The binder, a nanobody, covers a mostly helical surface on a USP8_dimer domain-containing protein from Haemonchus placei. Methionine, leucine, isoleucine and phenylalanine side chains lie there among glutamates and lysines. All structures and effects on binding described here come from computation, not from the laboratory.

Target sequence: MDDRVEDNMAFIMNVGERMSALMALGKPQKVSNTVPIVRYYRSMIEVHRMALSYLKNQDLERALVLLIRFCSFTIEELPKHHEFNTFAGEEKRTVFALLKPALDRAENLKKLLKAKFEVEAEEVRNYNAARQAKLEARRAQSGQAAERPTSIAASGEANVVNIV

Starting binder: QVQLVESGGGSVQPGGSLRLSCVVSGYTVSSYTNGWFRQVPGKGLEWVSGINRGGGNTYYADSVKGRFTISQDNAKNTVYLQMNSLKPEDTAMYYCAAINLFGGDDFLRSYWGKGTQVTVSS

This is the structural model for those sequences.
Amino acid sequence: MDDRVEDNMAFIMNVGERMSALMALGKPQKVSNTVPIVRYYRSMIEVHRMALSYLKNQDLERALVLLIRFCSFTIEELPKHHEFNTFAGEEKRTVFALLKPALDRAENLKKLLKAKFEVEAEEVRNYNAARQAKLEARRAQSGQAAERPTSIAASGEANVVNIV
Amino acid sequence: QVQLVESGGGSVQPGGSLRLSCVVSGYTVSSYTNGWFRQVPGKGLEWVSGINRGGGNTYYADSVKGRFTISQDNAKNTVYLQMNSLKPEDTAMYYCAAINLFGGDDFLRSYWGKGTQVTVSS
Repeated sequence: MDDRVEDNMAFIMNVGERMSALMALGKPQKVSNTVPIVRYYRSMIEVHRMALSYLKNQDLERALVLLIRFCSFTIEELPKHHEFNTFAGEEKRTVFALLKPALDRAENLKKLLKAKFEVEAEEVRNYNAARQAKLEARRAQSGQAAERPTSIAASGEANVVNIV
Repeated sequence: QVQLVESGGGSVQPGGSLRLSCVVSGYTVSSYTNGWFRQVPGKGLEWVSGINRGGGNTYYADSVKGRFTISQDNAKNTVYLQMNSLKPEDTAMYYCAAINLFGGDDFLRSYWGKGTQVTVSS
């Protein structure tokens, strides 16, 4: 293994930051009264279908982002539309019938992803601890080489690396 | 930690009224979006009414609009559903729900009560 690669410490965003980034990607756009509300309902049905497709393909992060968008737009933005209280189309019933299943699935995905991110964070911590021990052993060997003392340079080169 | 406890269900004749209460603990009622859902056995869950974070806006399913009123009392940490002009098709188990859309580590978390039965029949 290349010693230069072993000298670099790994960096990872903490679990909370990773979960917050997913929430931010899913935050809904503001609803516009210039767009007929039926188009928003049809769009939300499609967003939900796309989320289920990503889930089937094991893309849990994209699935969660789209479920966040579906739920948050439906709950926070759709009711602000001027047609919300007068529109009685089937699309409205469909979206609201999907709401609890979508909330339940998003909660399950949050748990799975949080657990996955916690494992990944531990793996980076373990990698960094092993590299630190290896660097300390290498410094002790260099200090014990009496004929060629190695200057103690701060070789704490830390690469900013998100190990996923 | 978060608990929602519904009460106020019962049997009533068509045209009658009931008021459901949902006493919440573990959060301040104005911090989440709160709502009522109902379920007839063998059918899916149906959204009935909602009140947004902060309590400024209320929303209703078409089937209950004009007959039901959602409200909340921040001092009592309680969400209400006033149900007037009840019909046999309003017969269902009624559930209170709270949804934390954007709250920190707990975003998009939903909490549900155990439900209270409403039966409308002569």

Numbering runs sequentially along each chain rather than following an antibody scheme. Each mutant is built on, and compared with, the incumbent: the best design so far. Changes are always in the binder, and the residues they contact are the target's.

## Mutant 1

Tryptophan in place of Thr33 is predicted to benefit binding. Both side chains at this CDR1 position rest on the target's Ile75, and the broad indole ring plausibly covers it better, although the binder's Leu108 loses contact with Cys71. This mutant becomes the incumbent.

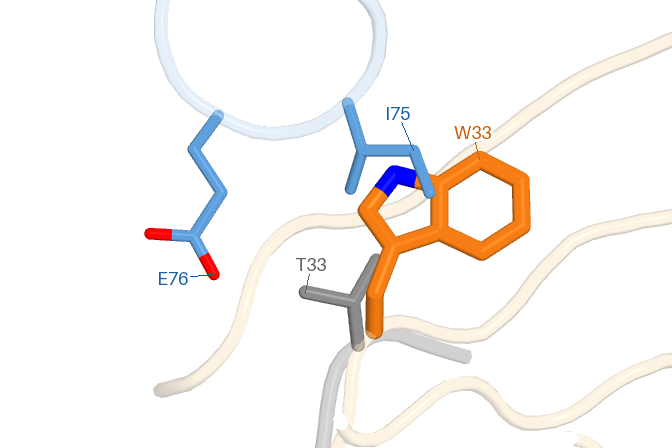
Tryptophan (orange) in place of Thr33 (gray), with the target's Ile75 and Glu76 (blue). These views use one predicted model apiece and draw its polar contacts as dashes; some don't hold up in repeat predictions, and the text doesn't count them.

## Mutant 2

The variant with glutamate in place of Leu101, leucine in place of Phe102, valine in place of Leu108 and threonine in place of Ser110 is expected to bind far worse. No reliable complex emerges. The two original CDR3 leucines and the phenylalanine cover the target around Met23, Ile68 and Ile75, so shrinking or charging them may undo that packing. The incumbent stays.

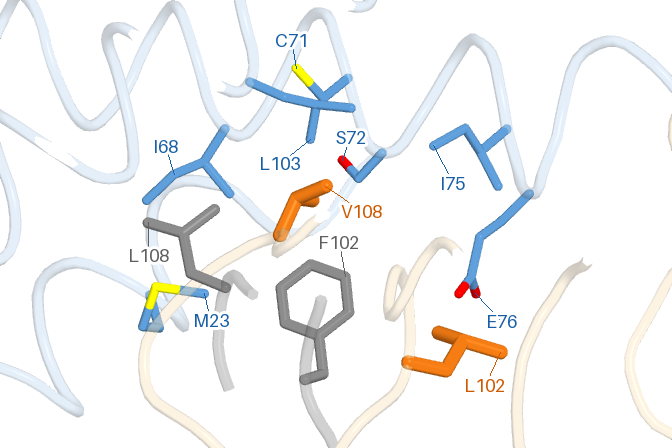
Leucine in place of Phe102 and valine in place of Leu108, overlaid on the earlier pose near the target's Met23, Ile68 and Leu103.

## Mutant 3

Glutamate in place of Asn52, asparagine in place of Arg53, serine in place of Gly103 and aspartate in place of Gly104 render the binder more potent in the model. None of the new residues touches the target steadily, and Arg53's salt bridge to Glu76 disappears. Elsewhere in the binder, Asp106 pairs with Lys110, Phe107 reaches Leu64 and Leu108 regains Cys71, suggesting that CDR3 settles better. All four changes are carried forward.

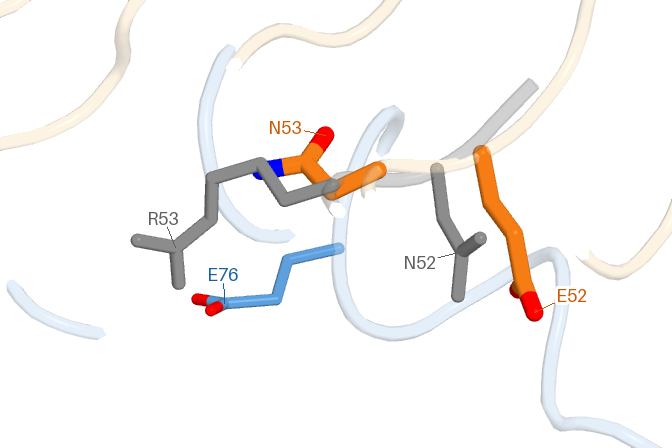
Asparagine in place of Arg53 and glutamate in place of Asn52, with the target's Glu76.

## Mutant 4

Given asparagine in place of Tyr59, threonine in place of Phe102, methionine in place of Phe107 and lysine in place of Arg109, the binder is predicted to bind worse. Asn59 keeps tyrosine's partners, but Thr102 has no steady contact, Met107 gives up Met19, Met23 and Leu64, and Lys109 forms no salt bridge to the target's Glu107. Losing both rings may leave nonpolar surface uncovered. The incumbent stays.

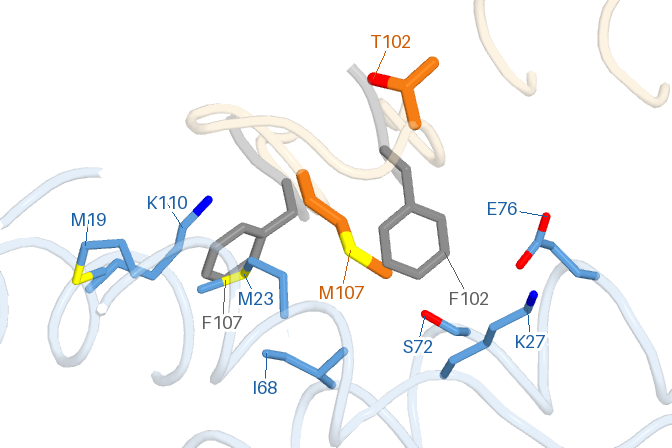
Methionine in place of Phe107 and threonine in place of Phe102, with target residues including Met19, Met23 and Ile68.

## Mutant 5

Threonine in place of Tyr59 and glutamate in place of Leu108 seem to diminish predicted affinity greatly. The model cannot place this mutant reliably, and it is set aside. Tyr59, in CDR2, normally lies against Pro79 and Phe84, while Leu108 nestles among Ile68, Cys71 and Leu103, where burying a carboxylate should be costly.

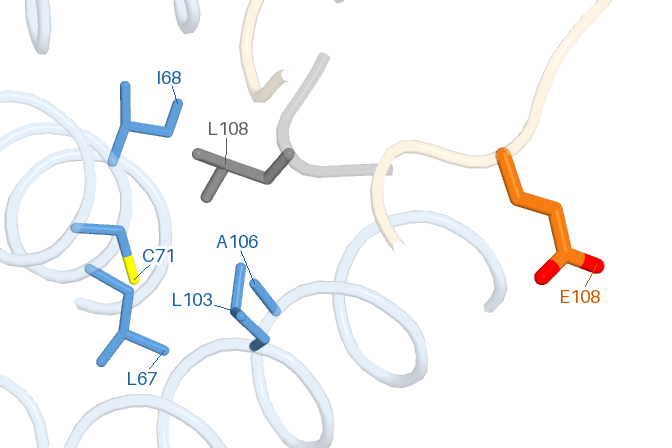
Glutamate in place of Leu108, overlaid on the earlier pose near the target's Ile68, Cys71 and Leu103.

## Mutant 6

Isoleucine in place of Thr58, histidine in place of Tyr59, isoleucine in place of Leu101 and glycine in place of Arg109 are predicted to be very detrimental. Position 58 stays peripheral, and His59 adds a hydrogen bond to Asn85. However, Ile101 leaves Ser72 and Ile75, perhaps because its branching fits poorly, and glycine cannot pair with the target's Glu107. The incumbent stays.

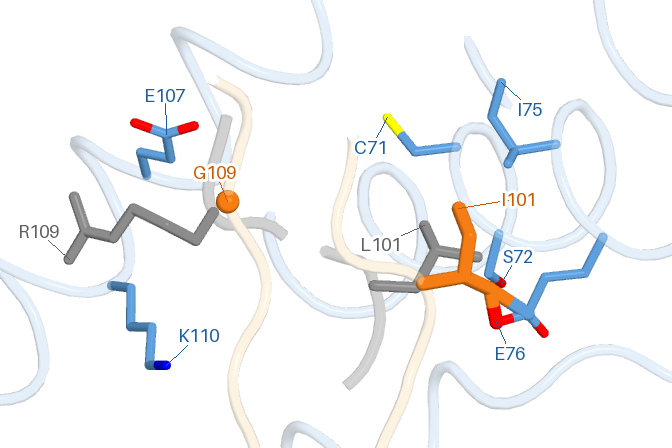
Isoleucine in place of Leu101 and glycine in place of Arg109, with target residues including Ser72, Ile75 and Glu107.

## Mutant 7

The variant with leucine in place of Tyr59, leucine in place of Phe102, asparagine in place of Asp106 and phenylalanine in place of Leu108 is expected to bind much worse. Its placement is uncertain, and it is dropped. Asparagine lacks the charge that pairs with the target's Lys110, and phenylalanine may crowd Leu108's site, but neither effect is isolated.

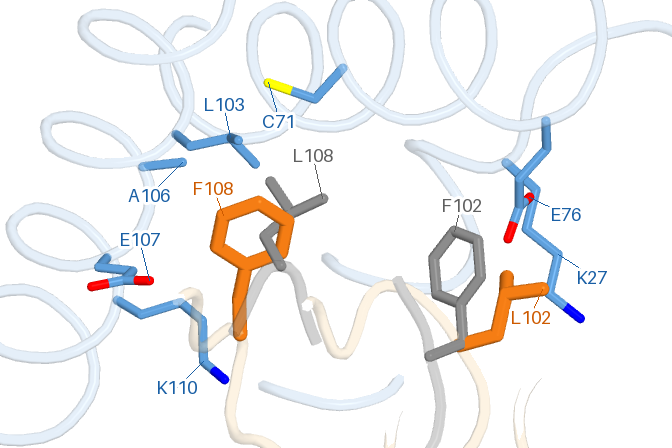
Phenylalanine in place of Leu108 and leucine in place of Phe102, with target residues including Lys27, Cys71 and Leu103.

## Mutant 8

Serine in place of Thr28 leaves the binder's modelled potency about the same. Neither side chain at this CDR1 position touches the target steadily, so the lost methyl group presumably matters little. Thr28 is retained.

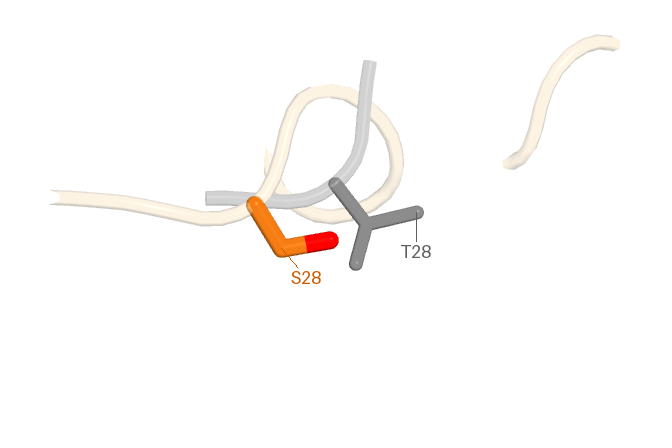
Serine in place of Thr28, with no target residue close enough to draw.

## Mutant 9

With valine in place of Ile99, the binder is expected to bind much as before. Valine still meets Ile75 and Leu103, and the binder's Ser110 gains contact with Leu103. A slightly smaller hydrophobic residue apparently suffices here, but Ile99 stays.

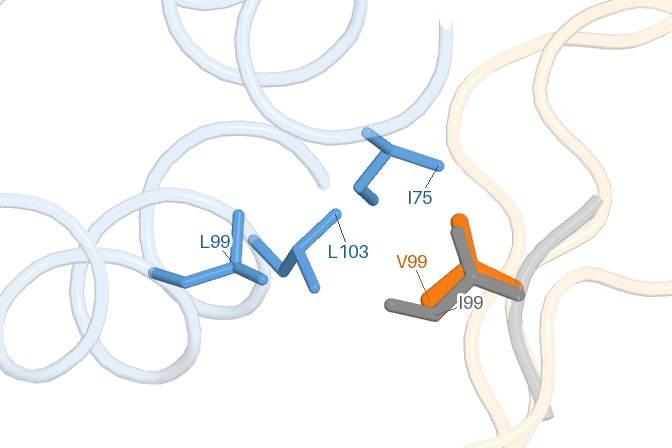
Valine in place of Ile99, with the target's Ile75, Leu99 and Leu103.

## Mutant 10

Threonine in place of Tyr59, on its own, seems to leave predicted affinity intact. It keeps Phe84 and loses Pro79, so the ring appears dispensable. This points to glutamate at binder position 108 as the main problem in mutant 5. Tyr59 is retained.

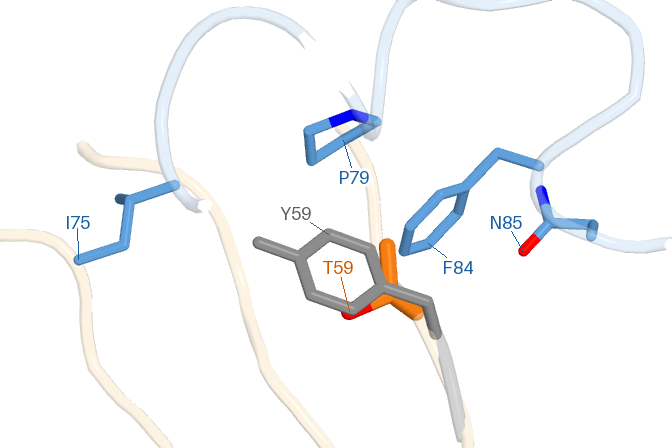
Threonine in place of Tyr59, with target residues including Pro79 and Phe84.

## Mutant 11

Glycine in place of Leu101, tyrosine in place of Phe102, isoleucine in place of Leu108 and tyrosine in place of Arg109 are predicted to harm binding severely. Positions 101 and 102 gain backbone hydrogen bonds to Glu76 but leave Ile75 and Ile68, respectively. Ile108 loses Cys71 and Leu103, and the salt bridges to the target's Glu107 and Lys110 vanish. New hydrogen bonds apparently cannot repay such losses, and the incumbent stays.

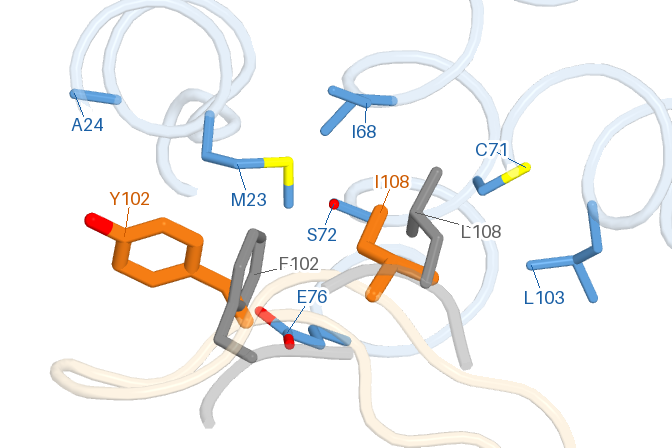
Tyrosine in place of Phe102 and isoleucine in place of Leu108, with target residues including Met23, Ile68 and Glu76.

## Mutant 12

The variant with aspartate in place of Leu101, glutamate in place of both Phe102 and Phe107, and methionine in place of Leu108 is computed to bind far worse. Methionine preserves leucine's contacts. Asp101, though hydrogen-bonded to Ser72, sits near the like-charged Glu76, while the new glutamates abandon Met23 and Ile68. Acids seem ill suited to this largely nonpolar patch, and the mutant is dropped.

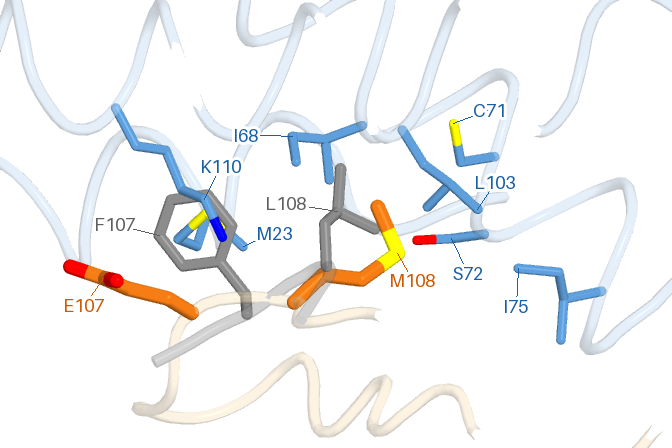
Methionine in place of Leu108 and glutamate in place of Phe107, with target residues including Ile68, Cys71 and Lys110.

## Mutant 13

Isoleucine in place of Tyr59 and arginine in place of Ile99 render the binder far less potent in the model. No dependable binding geometry is found. Since position 59 tolerates threonine, suspicion falls on arginine, which would bring a long, charged side chain against the target's Ile75 and Leu103. The incumbent stays.

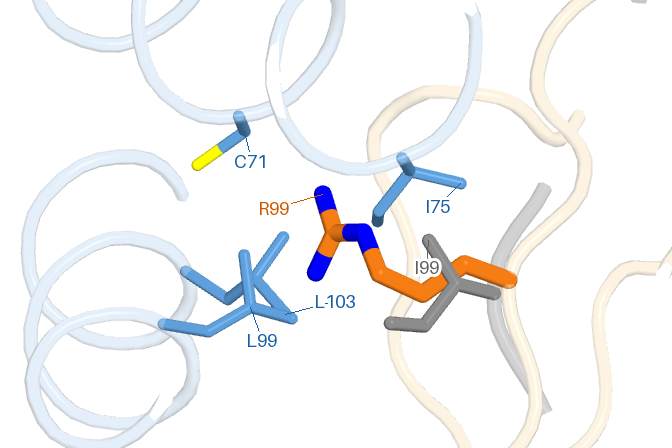
Arginine in place of Ile99, overlaid on the earlier pose near the target's Ile75, Leu99 and Leu103.

## Mutant 14

Given isoleucine in place of Val29 and arginine in place of Asn100, the binder is predicted to bind better. Neither position, in CDR1 and CDR3 respectively, touches the target steadily before or after, so the contacts do not explain the gain. This mutant becomes the incumbent.

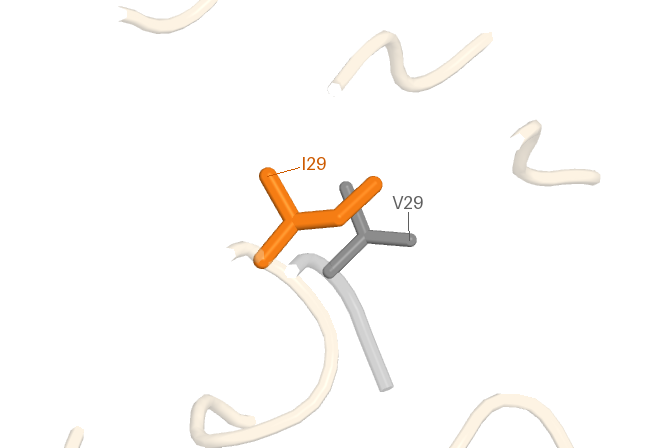
Isoleucine in place of Val29, with no target residue close enough to draw.

## Mutant 15

Threonine in place of Trp33, asparagine in place of Glu52, phenylalanine in place of Leu101 and lysine in place of Arg109 seem to diminish predicted affinity. Phe101 extends leucine's contacts to Cys71 and Leu103. Yet Lys109 only grazes the target's Glu107, the binder's Phe107 loses its backbone hydrogen bond to Lys110, and the helpful tryptophan is gone. Wider contact at one position need not improve the whole, and the incumbent stays.

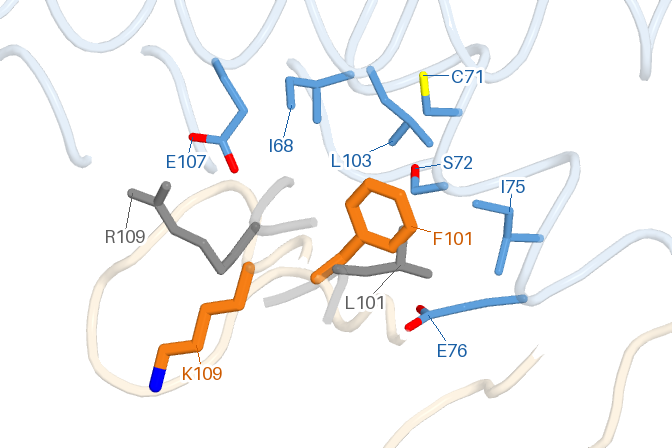
Phenylalanine in place of Leu101 and lysine in place of Arg109, with target residues including Cys71, Ile75 and Glu107.

## Mutant 16

Leucine in place of Trp33 and histidine in place of Arg109 are predicted to be strongly detrimental. Leucine still meets Ile75, but histidine, shorter and mostly uncharged, forms no salt bridge to the target's Glu107. Either change could be responsible, and neither is kept.

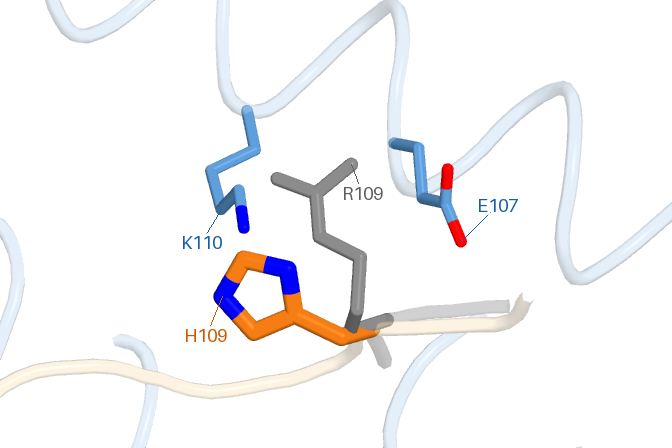
Histidine in place of Arg109, with the target's Glu107 and Lys110.

## Mutant 17

The variant with glutamate in place of Leu101 is expected to bind far worse. Glutamate leaves Ser72 and Ile75 and touches only Glu76, another acid. The binder's Phe102 also loses Ile68 and Ser72, and its Asp106 parts from Lys110. One misplaced charge appears to unsettle much of CDR3, and may also contribute to mutant 2's result. Leu101 stays.

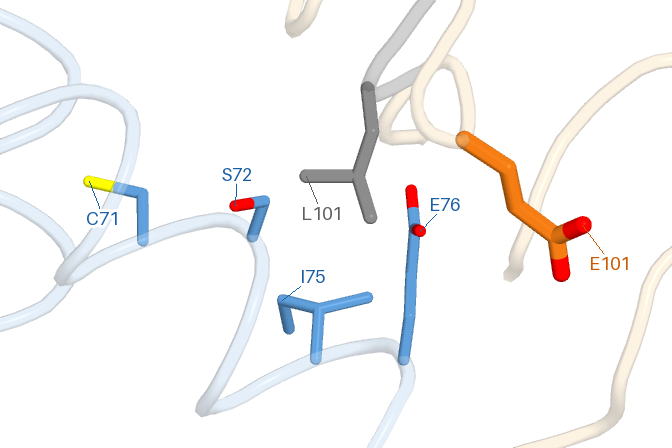
Glutamate in place of Leu101, with the target's Cys71, Ser72, Ile75 and Glu76.

## The resulting design

The best design is mutant 14, which also carries the changes of mutants 1 and 3. It is predicted to bind far better than the starting nanobody, with a confidently modelled interface.

Final binder: QVQLVESGGGSVQPGGSLRLSCVVSGYTISSYWNGWFRQVPGKGLEWVSGIENGGGNTYYADSVKGRFTISQDNAKNTVYLQMNSLKPEDTAMYYCAAIRLFSDDDFLRSYWGKGTQVTVSS

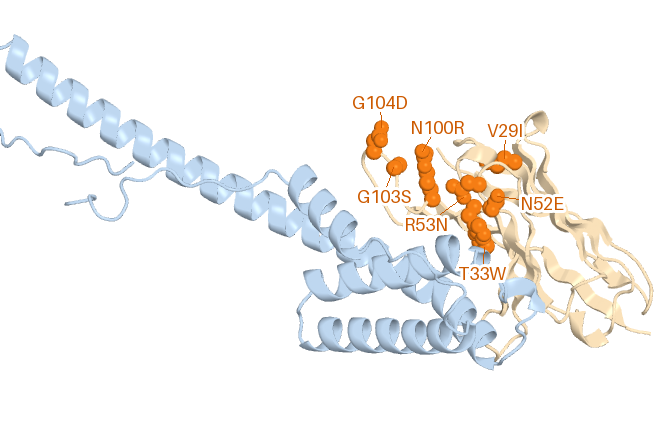
The final complex, with the target pale blue, the binder pale orange and side chains that differ from the start as orange spheres.

The predictions favor a hydrophobic CDR3 spread across the target's Met23, Ile68, Cys71, Ile75 and Leu103. In the binder, this means isoleucine or valine at 99, leucine at 101 and 108, and phenylalanine at 102 and 107, although the two rings are only ever tested alongside other changes. Tryptophan at 33 is preferred to threonine over the target's Ile75.

At the edge, the favored design pairs the binder's Asp106 with Lys110 and its Arg109 with the target's Glu107, a salt bridge that no tested replacement preserves. The binder's Leu45, Trp47 and Trp112 supply framework contacts that go untested, while positions 28 and 59 tolerate a small polar residue. Above all, the predictions argue against charge within the hydrophobic patch: most directly an acid at binder position 101, and probably also an acid at 108 or arginine at 99.